The target is a chromate resistance protein from the TACK group.

Target sequence: MGAALSQYLSPGHGTFVGDYGLRWVTRRFVHVDRTASAWLIKKFVDKEAEFVFINYPREKPGPKHGTPFDIEGAKLGHRDGKCTLEVIVEEYDIDDPIVKKIAQIVHAADIEGELHKVPEAAGIRAVFSGLRLIAKDDYEALEIGFKIWDSIYAYLKA

Starting binder, a 74-residue minibinder: QSREEKLALVDVLEKIMEKYPDDEEKAAAAVEEAVENSPVGSDYALQQLKEYAVEGRYDDAKQMLEALREVLEQ

The predicted pose of the binder on its target:
Amino acid sequence: MGAALSQYLSPGHGTFVGDYGLRWVTRRFVHVDRTASAWLIKKFVDKEAEFVFINYPREKPGPKHGTPFDIEGAKLGHRDGKCTLEVIVEEYDIDDPIVKKIAQIVHAADIEGELHKVPEAAGIRAVFSGLRLIAKDDYEALEIGFKIWDSIYAYLKA
Amino acid sequence: QSREEKLALVDVLEKIMEKYPDDEEKAAAAVEEAVENSPVGSDYALQQLKEYAVEGRYDDAKQMLEALREVLEQ
């Protein structure tokens, strides 16, 4: 995948300011991997990303929703023992050592039996589990999640 | 008011799970109906609980129900 379109919301040509962001679609009820995956997309892949959440499997992703991630059939999804965030790192050749550390945390927090492998994993899983109880919807969960992942990034960089 | 309505639904859902301890499919169907027919059924946490039940993840639904009650009673 990785076909970022050069479309724009309204401005002219020549710079990214004139391009559209691509819409990205995933399943409702985001947790550790999907919030981190969306964060990675927005910060490292498509700074104009807009996110759509569908009630899979009752709703299926289609062309009107955008590029699918972490949903059945998506190229950007769990594969070969990797979580969706790890797959995105691989597909877009993201070479940021802090992102690689975040990928280890997300992998351990997201995949059953892996919590003990990274000291942050249990805490991160607890935080995002609590977020699912108090957020109003996936958009709020993602907004808060982005601040959490930004905070983790800052912590790991220091 | 919305909090009180959510707590009332939580009460109903707890009774459903007590009523069908050995028939998780019937419990899930009753949970889905109760959430869908409730004026607060669109609540994000309640929708997640419903989806856990529908997906056959009954332990996750029970755990979320317990946690939701604690949050609402704070």

Every structure and outcome here is a model's prediction, not a laboratory measurement.

The first design mutates the binder with E32T+A45M+Q47E. E32, on helix 2, forms a salt bridge with target R58; on helix 3, A45 grazes target R132 and L133, and Q47 rests against target F29. Predicted affinity decreases sharply, and the start remains the incumbent. No reliable pose emerges. Losing the bridge or placing a charge beside an aromatic ring could be responsible.

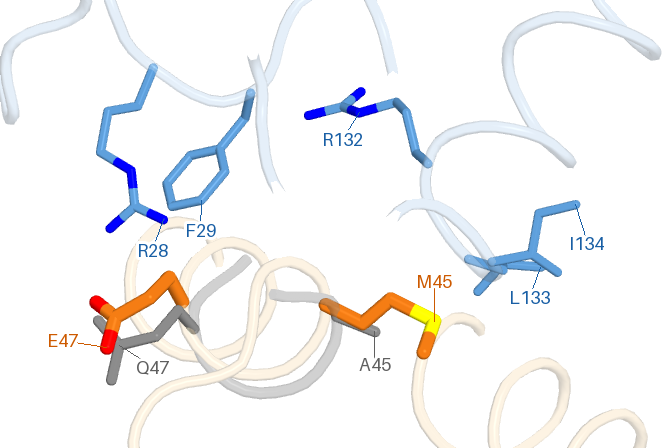
A45M+Q47E overlaid on the starting pose near target F29, R132 and L133, with old side chains gray, new ones orange and target residues blue. The close-ups each come from a single predicted structure, whose polar contacts are dashed; a bond that most other predictions lack is treated as absent in the text.

Next comes Y44R+A45Y+Q48R+V54T, all on helix 3. Y44 lies against target F29, R132 and the A135–D138 stretch, hydrogen-bonding to D138. Q48 contacts F29 and hydrogen-bonds to R132, while A45 and V54 make only glancing contacts. The combination is expected to hurt. The binder shifts: R44 and T54 hold nothing steadily, Y45 meets target L133 and I134, and R48 bonds to the target backbone. These contacts apparently cannot replace the tyrosine's broad footprint.

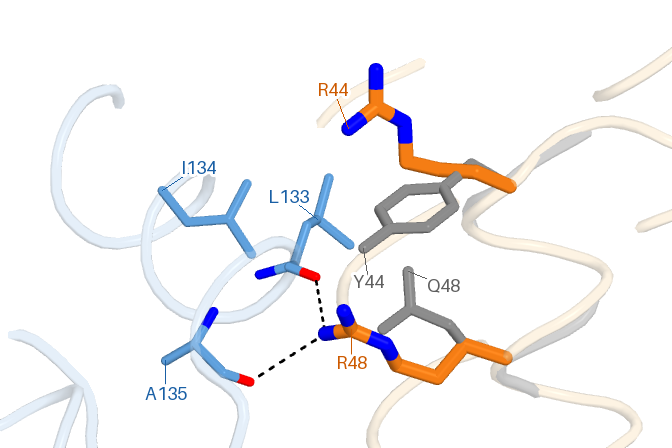
Y44R+Q48R in the new pose, with the old binder overlaid, near target L133, I134 and A135.

Y44F+Y52K+L68M removes the hydroxyl from Y44, replaces the tyrosine that hydrogen-bonds to target R132, and changes a helix 4 leucine that skims target L133. Predicted affinity falls steeply, with no dependable pose. Both tyrosine hydrogen bonds become impossible, and lysine may repel R132.

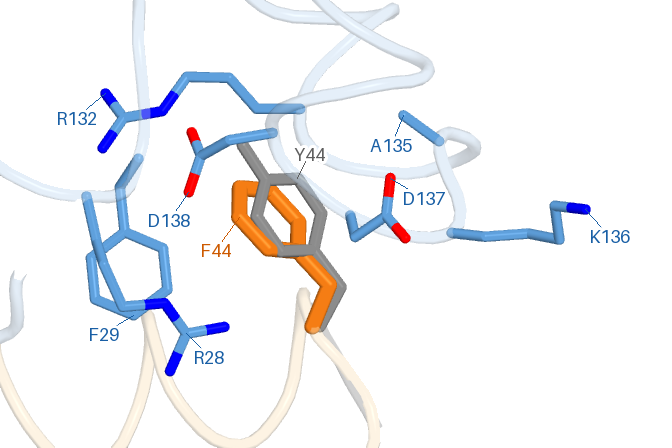
Y44F overlaid on the starting pose near target F29, R132 and D138.

With E32Y+Y44K+E51I, the design changes Y44 and both glutamates that pair with target R58; E51 also leans on target F29. This is expected to hurt badly. The model cannot place the binder confidently, plausibly because the ring and the salt bridges vanish together.

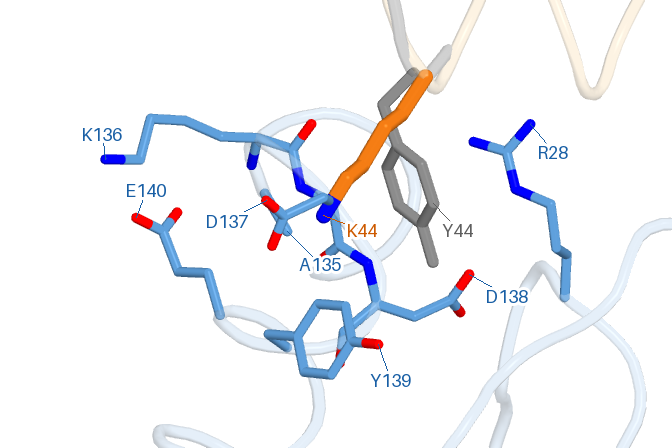
Y44K overlaid on the starting pose beside target K136, D137 and D138.

A45L+Q47E+E51A+L68N alters two neighbors of target F29, Q47 and E51, and two light contacts with target L133. The result is a large decrease in predicted affinity and an uncertain pose. Q47E has now featured in two heavy losses, though other mutations share the suspicion.

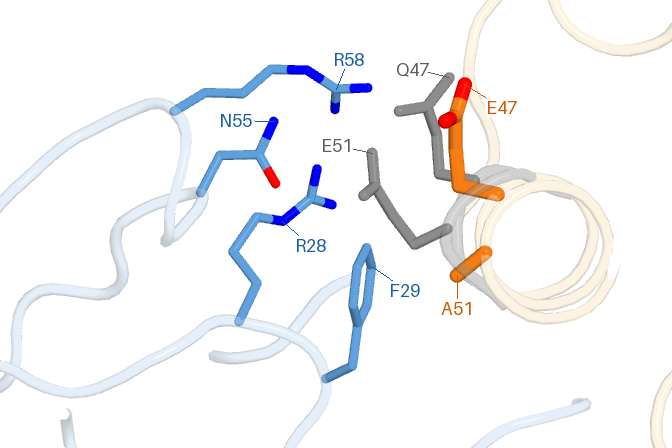
E51A+Q47E overlaid on the starting pose near target F29 and R58.

Y44R+E51Q replaces the broadly packed tyrosine and neutralizes a partner of target R58. Predicted affinity decreases, and no convincing pose is found. Arginine might seem suited to target D137 and D138, but R132 and K136 are nearby, so the patch may prefer a neutral ring.

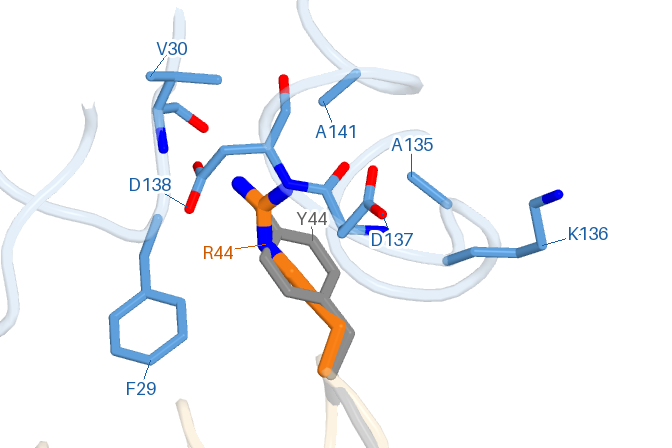
Y44R overlaid on the starting pose near target F29, K136, D137 and D138.

Now consider E24P+A45P+Q48L+E55M. E24 and E55 have no lasting target contact, A45 brushes target R132 and L133, and Q48 hydrogen-bonds to both the side chain and backbone of R132. Predicted affinity increases, making this the incumbent. P45 settles against L133, and L48 packs on target F29 and R132 without those hydrogen bonds; P24 and M55 remain uninvolved. Nonpolar packing probably repays the lost bonds, although no mutation is tested alone.

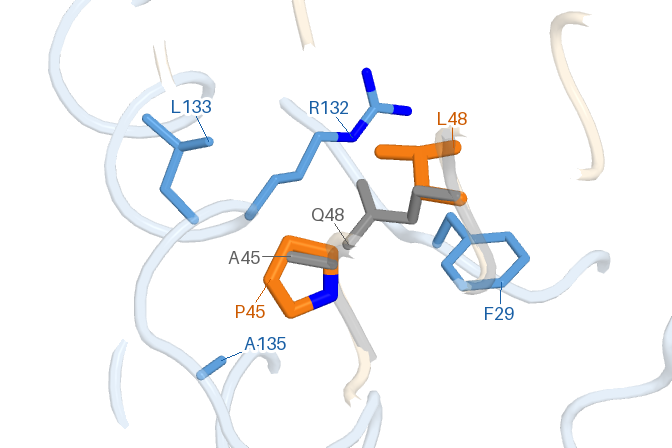
Q48L+A45P beside target F29, R132 and L133.

On this new background, Y44I+L48F+Y52M changes three residues that touch target R132. The design is expected to hurt considerably, and it yields no trustworthy pose. All the replacements are hydrophobic, so greasiness alone seems insufficient; shape and the tyrosine hydroxyls may matter.

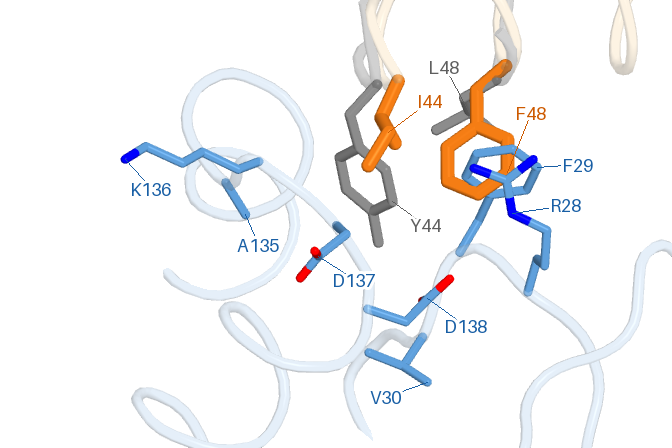
Y44I+L48F overlaid on the incumbent's pose near target F29 and A135–D138.

P45F+L48F+L68V changes the proline on target L133, the leucine against target F29 and R132, and the marginal L68. Predicted affinity drops a long way, leaving the pose unresolved. Two added rings may crowd a face where smaller side chains fit.

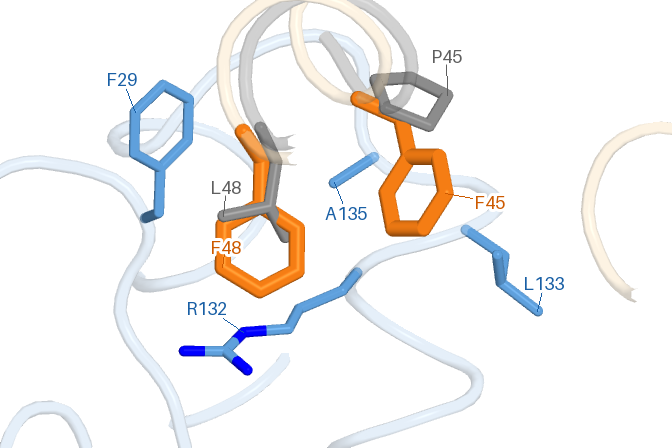
L48F+P45F with target F29, R132 and L133.

L48A+E51H+L68H shortens that same L48, replaces a salt bridge to target R58, and changes the light touch on target L133. Predicted affinity decreases greatly. A48 keeps target F29 but loses R132, which binder M64 now contacts. H51 packs on F29 and hydrogen-bonds to the backbone of target Y56, while H68 only grazes L133. Alanine may leave too much space unfilled.

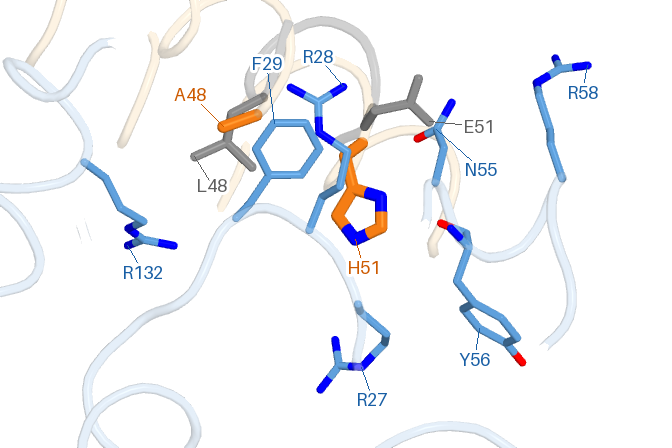
E51H+L48A near target F29, Y56, R58 and R132.

In Y44L+Y52D+V54A, both hydrogen-bonding tyrosines are replaced, along with a valine at the edge of target R58. A severe decrease in predicted affinity follows, without a credible pose. Aspartate could complement target R132 but may be too short, and leucine lacks the flat face and hydroxyl of Y44.

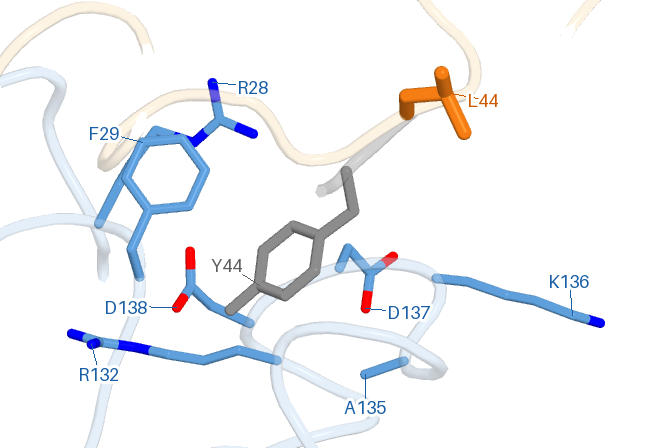
Y44L overlaid on the incumbent's pose near target F29, R132 and D138.

E32D+P45D+L48F+M64F shortens a partner of target R58, changes L48 on target F29 and R132, and replaces P45 and helix 4's M64, both on target L133. It is expected to hurt a great deal, and no firm pose appears. A charge against L133 is probably costly, and L48F again accompanies a large loss.

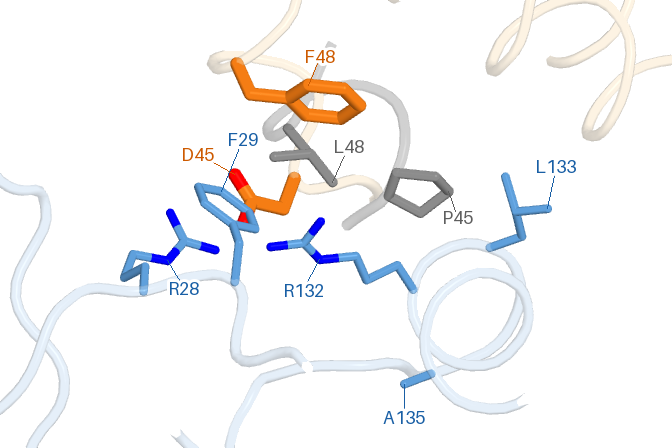
L48F+P45D overlaid on the incumbent's pose near target F29, R132 and L133.

E51H+Y52L+L68Y swaps out a salt bridge to target R58, a hydrogen bond to target R132 and a faint contact with target L133. Predicted affinity goes down. In a different pose, H51 packs on L133 and bonds to its backbone, L52 skims target F29, and Y68 has no stable partner. Y52 may help hold the original orientation.

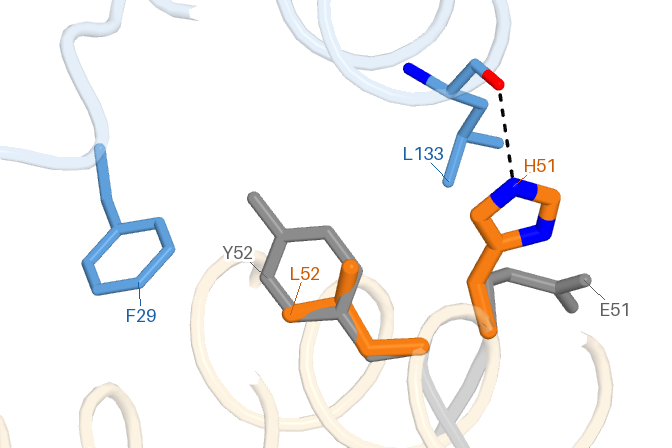
E51H+Y52L in the new pose, with the old binder overlaid, near target F29 and L133.

E32K+P45G+E51A+V54Y changes the binder's E32, E51 and V54, all facing target R58, plus the proline on target L133. These mutations are expected to hurt. The binder moves, and of the new residues only A51 reaches the target, just brushing L133. Giving up both salt bridges and the proline's packing probably loosens the arrangement.

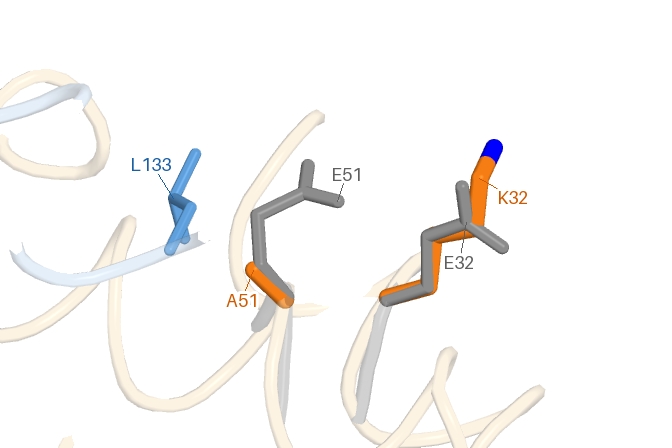
E51A+E32K in the new pose, with the old binder overlaid, near target L133.

Then comes E51N+Y58L+L68Y. E51 pairs with target R58, the binder's own Y58 on helix 4 has no steady contact, and L68 grazes target L133. Predicted affinity increases, and this design becomes the incumbent. N51 packs on target F29 and hydrogen-bonds to the backbone of target Y56. Binder V54 now rests on target P57 and R58, M55 reaches P57, and K50 no longer sits near the like-charged R58. L58 stays out of contact and Y68 remains marginal. A closer fit to this loop may explain the gain, but H51 made the same contacts as N51 in a design that lost, so that bond is no guarantee.

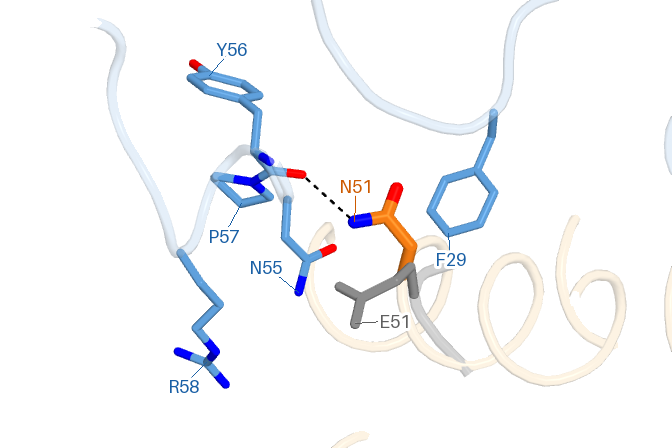
E51N beside target F29, Y56, P57 and R58.

Y44K+L48R+M55E puts charges in place of Y44 and L48, which share target F29 and R132, and M55, which lies on target P57. Predicted affinity decreases dramatically. The pose changes, with K44 and E55 unengaged and R48 contacting target I134 and the A135 backbone. Charged side chains seem poor substitutes on these packing surfaces.

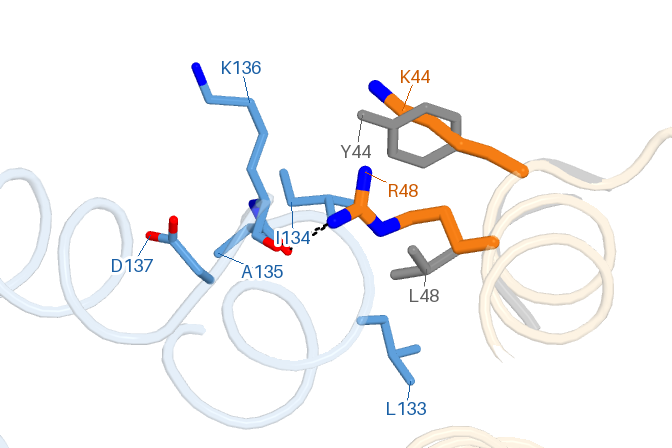
Y44K+L48R in the new pose, with the old binder overlaid, near target I134 and A135.

Q47G+K50A trims two helix 3 residues: Q47 rests on target F29, and K50 now has no steady partner. The pair is expected to help, and it is carried forward. G47 hardly touches F29 and A50 makes no contact, but binder Y68 now packs on target L133. Less bulk may let the binder settle, or removing a positive charge may suit this arginine-bearing surface.

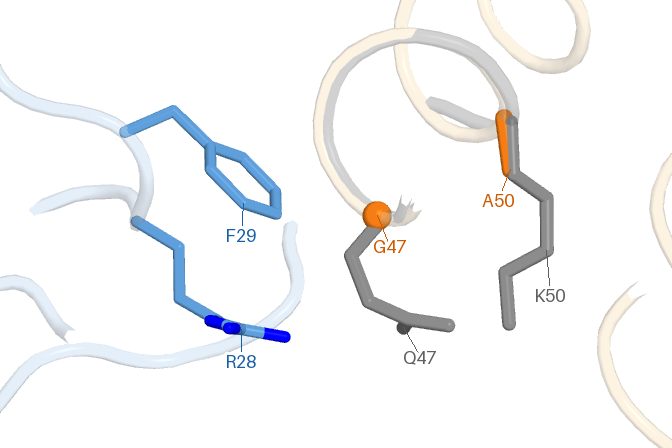
Q47G+K50A near target R28 and F29.

N37D+L49V+M64T changes N37 on helix 2 and L49 on helix 3, neither in steady contact with the target, and M64, which packs on target L133. Predicted affinity increases, so this design replaces the incumbent. D37 and V49 make no lasting contacts, T64 only skims L133, and Y68 loses its packing there. The contacts do not explain the gain.

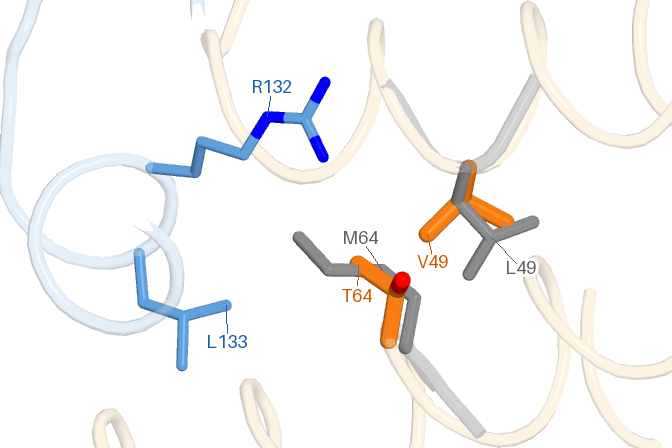
M64T+L49V near target R132 and L133.

That design is the best overall, with a confidently modelled interface and predicted affinity far above the start. It carries E24P+N37D+A45P+Q47G+Q48L+L49V+K50A+E51N+E55M+Y58L+M64T+L68Y.

Final sequence: QSREEKLALVDVLEKIMEKYPDDPEKAAAAVEEAVEDSPVGSDYPLGLVANYAVMGRLDDAKQTLEAYREVLEQ

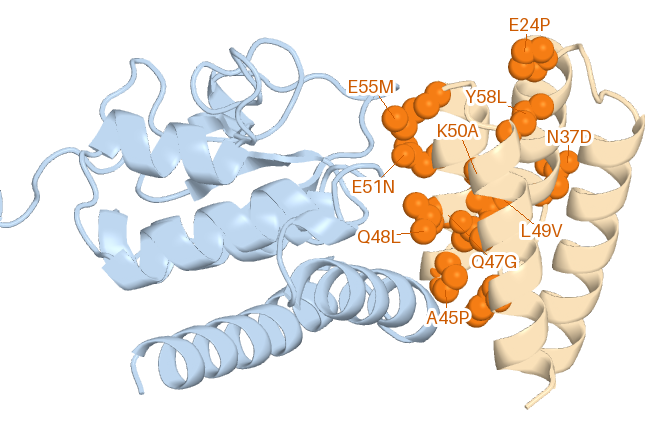
The final complex, with the target pale blue, the binder pale orange and side chains that differ from the start as orange spheres.

For this target, the predictions favor an interface carried mainly by binder helix 3, though grouped mutations make each position's role an inference. Tyrosine at 44 spans target F29, R132 and A135–D138 and hydrogen-bonds to D138, while tyrosine at 52 bonds to R132. Every design that replaces either one loses predicted affinity. Position 48 favors a medium-sized nonpolar side chain, leucine, against F29 and R132. Target L133 is best covered by compact nonpolar residues: the binder's P45, A67 and V71.

At the target's Y56–R58 loop, the predictions favor glutamate at binder position 32 for the salt bridge, neutral asparagine at 51 for the backbone hydrogen bond, and nonpolar V54 and M55 against P57. Positions 47 and 50 can be very small. The choices to avoid are those seen only in designs with lower predicted affinity: positive charge at 44 or 48, phenylalanine or alanine at 48, glutamate at 47, and bulky or charged side chains at 45.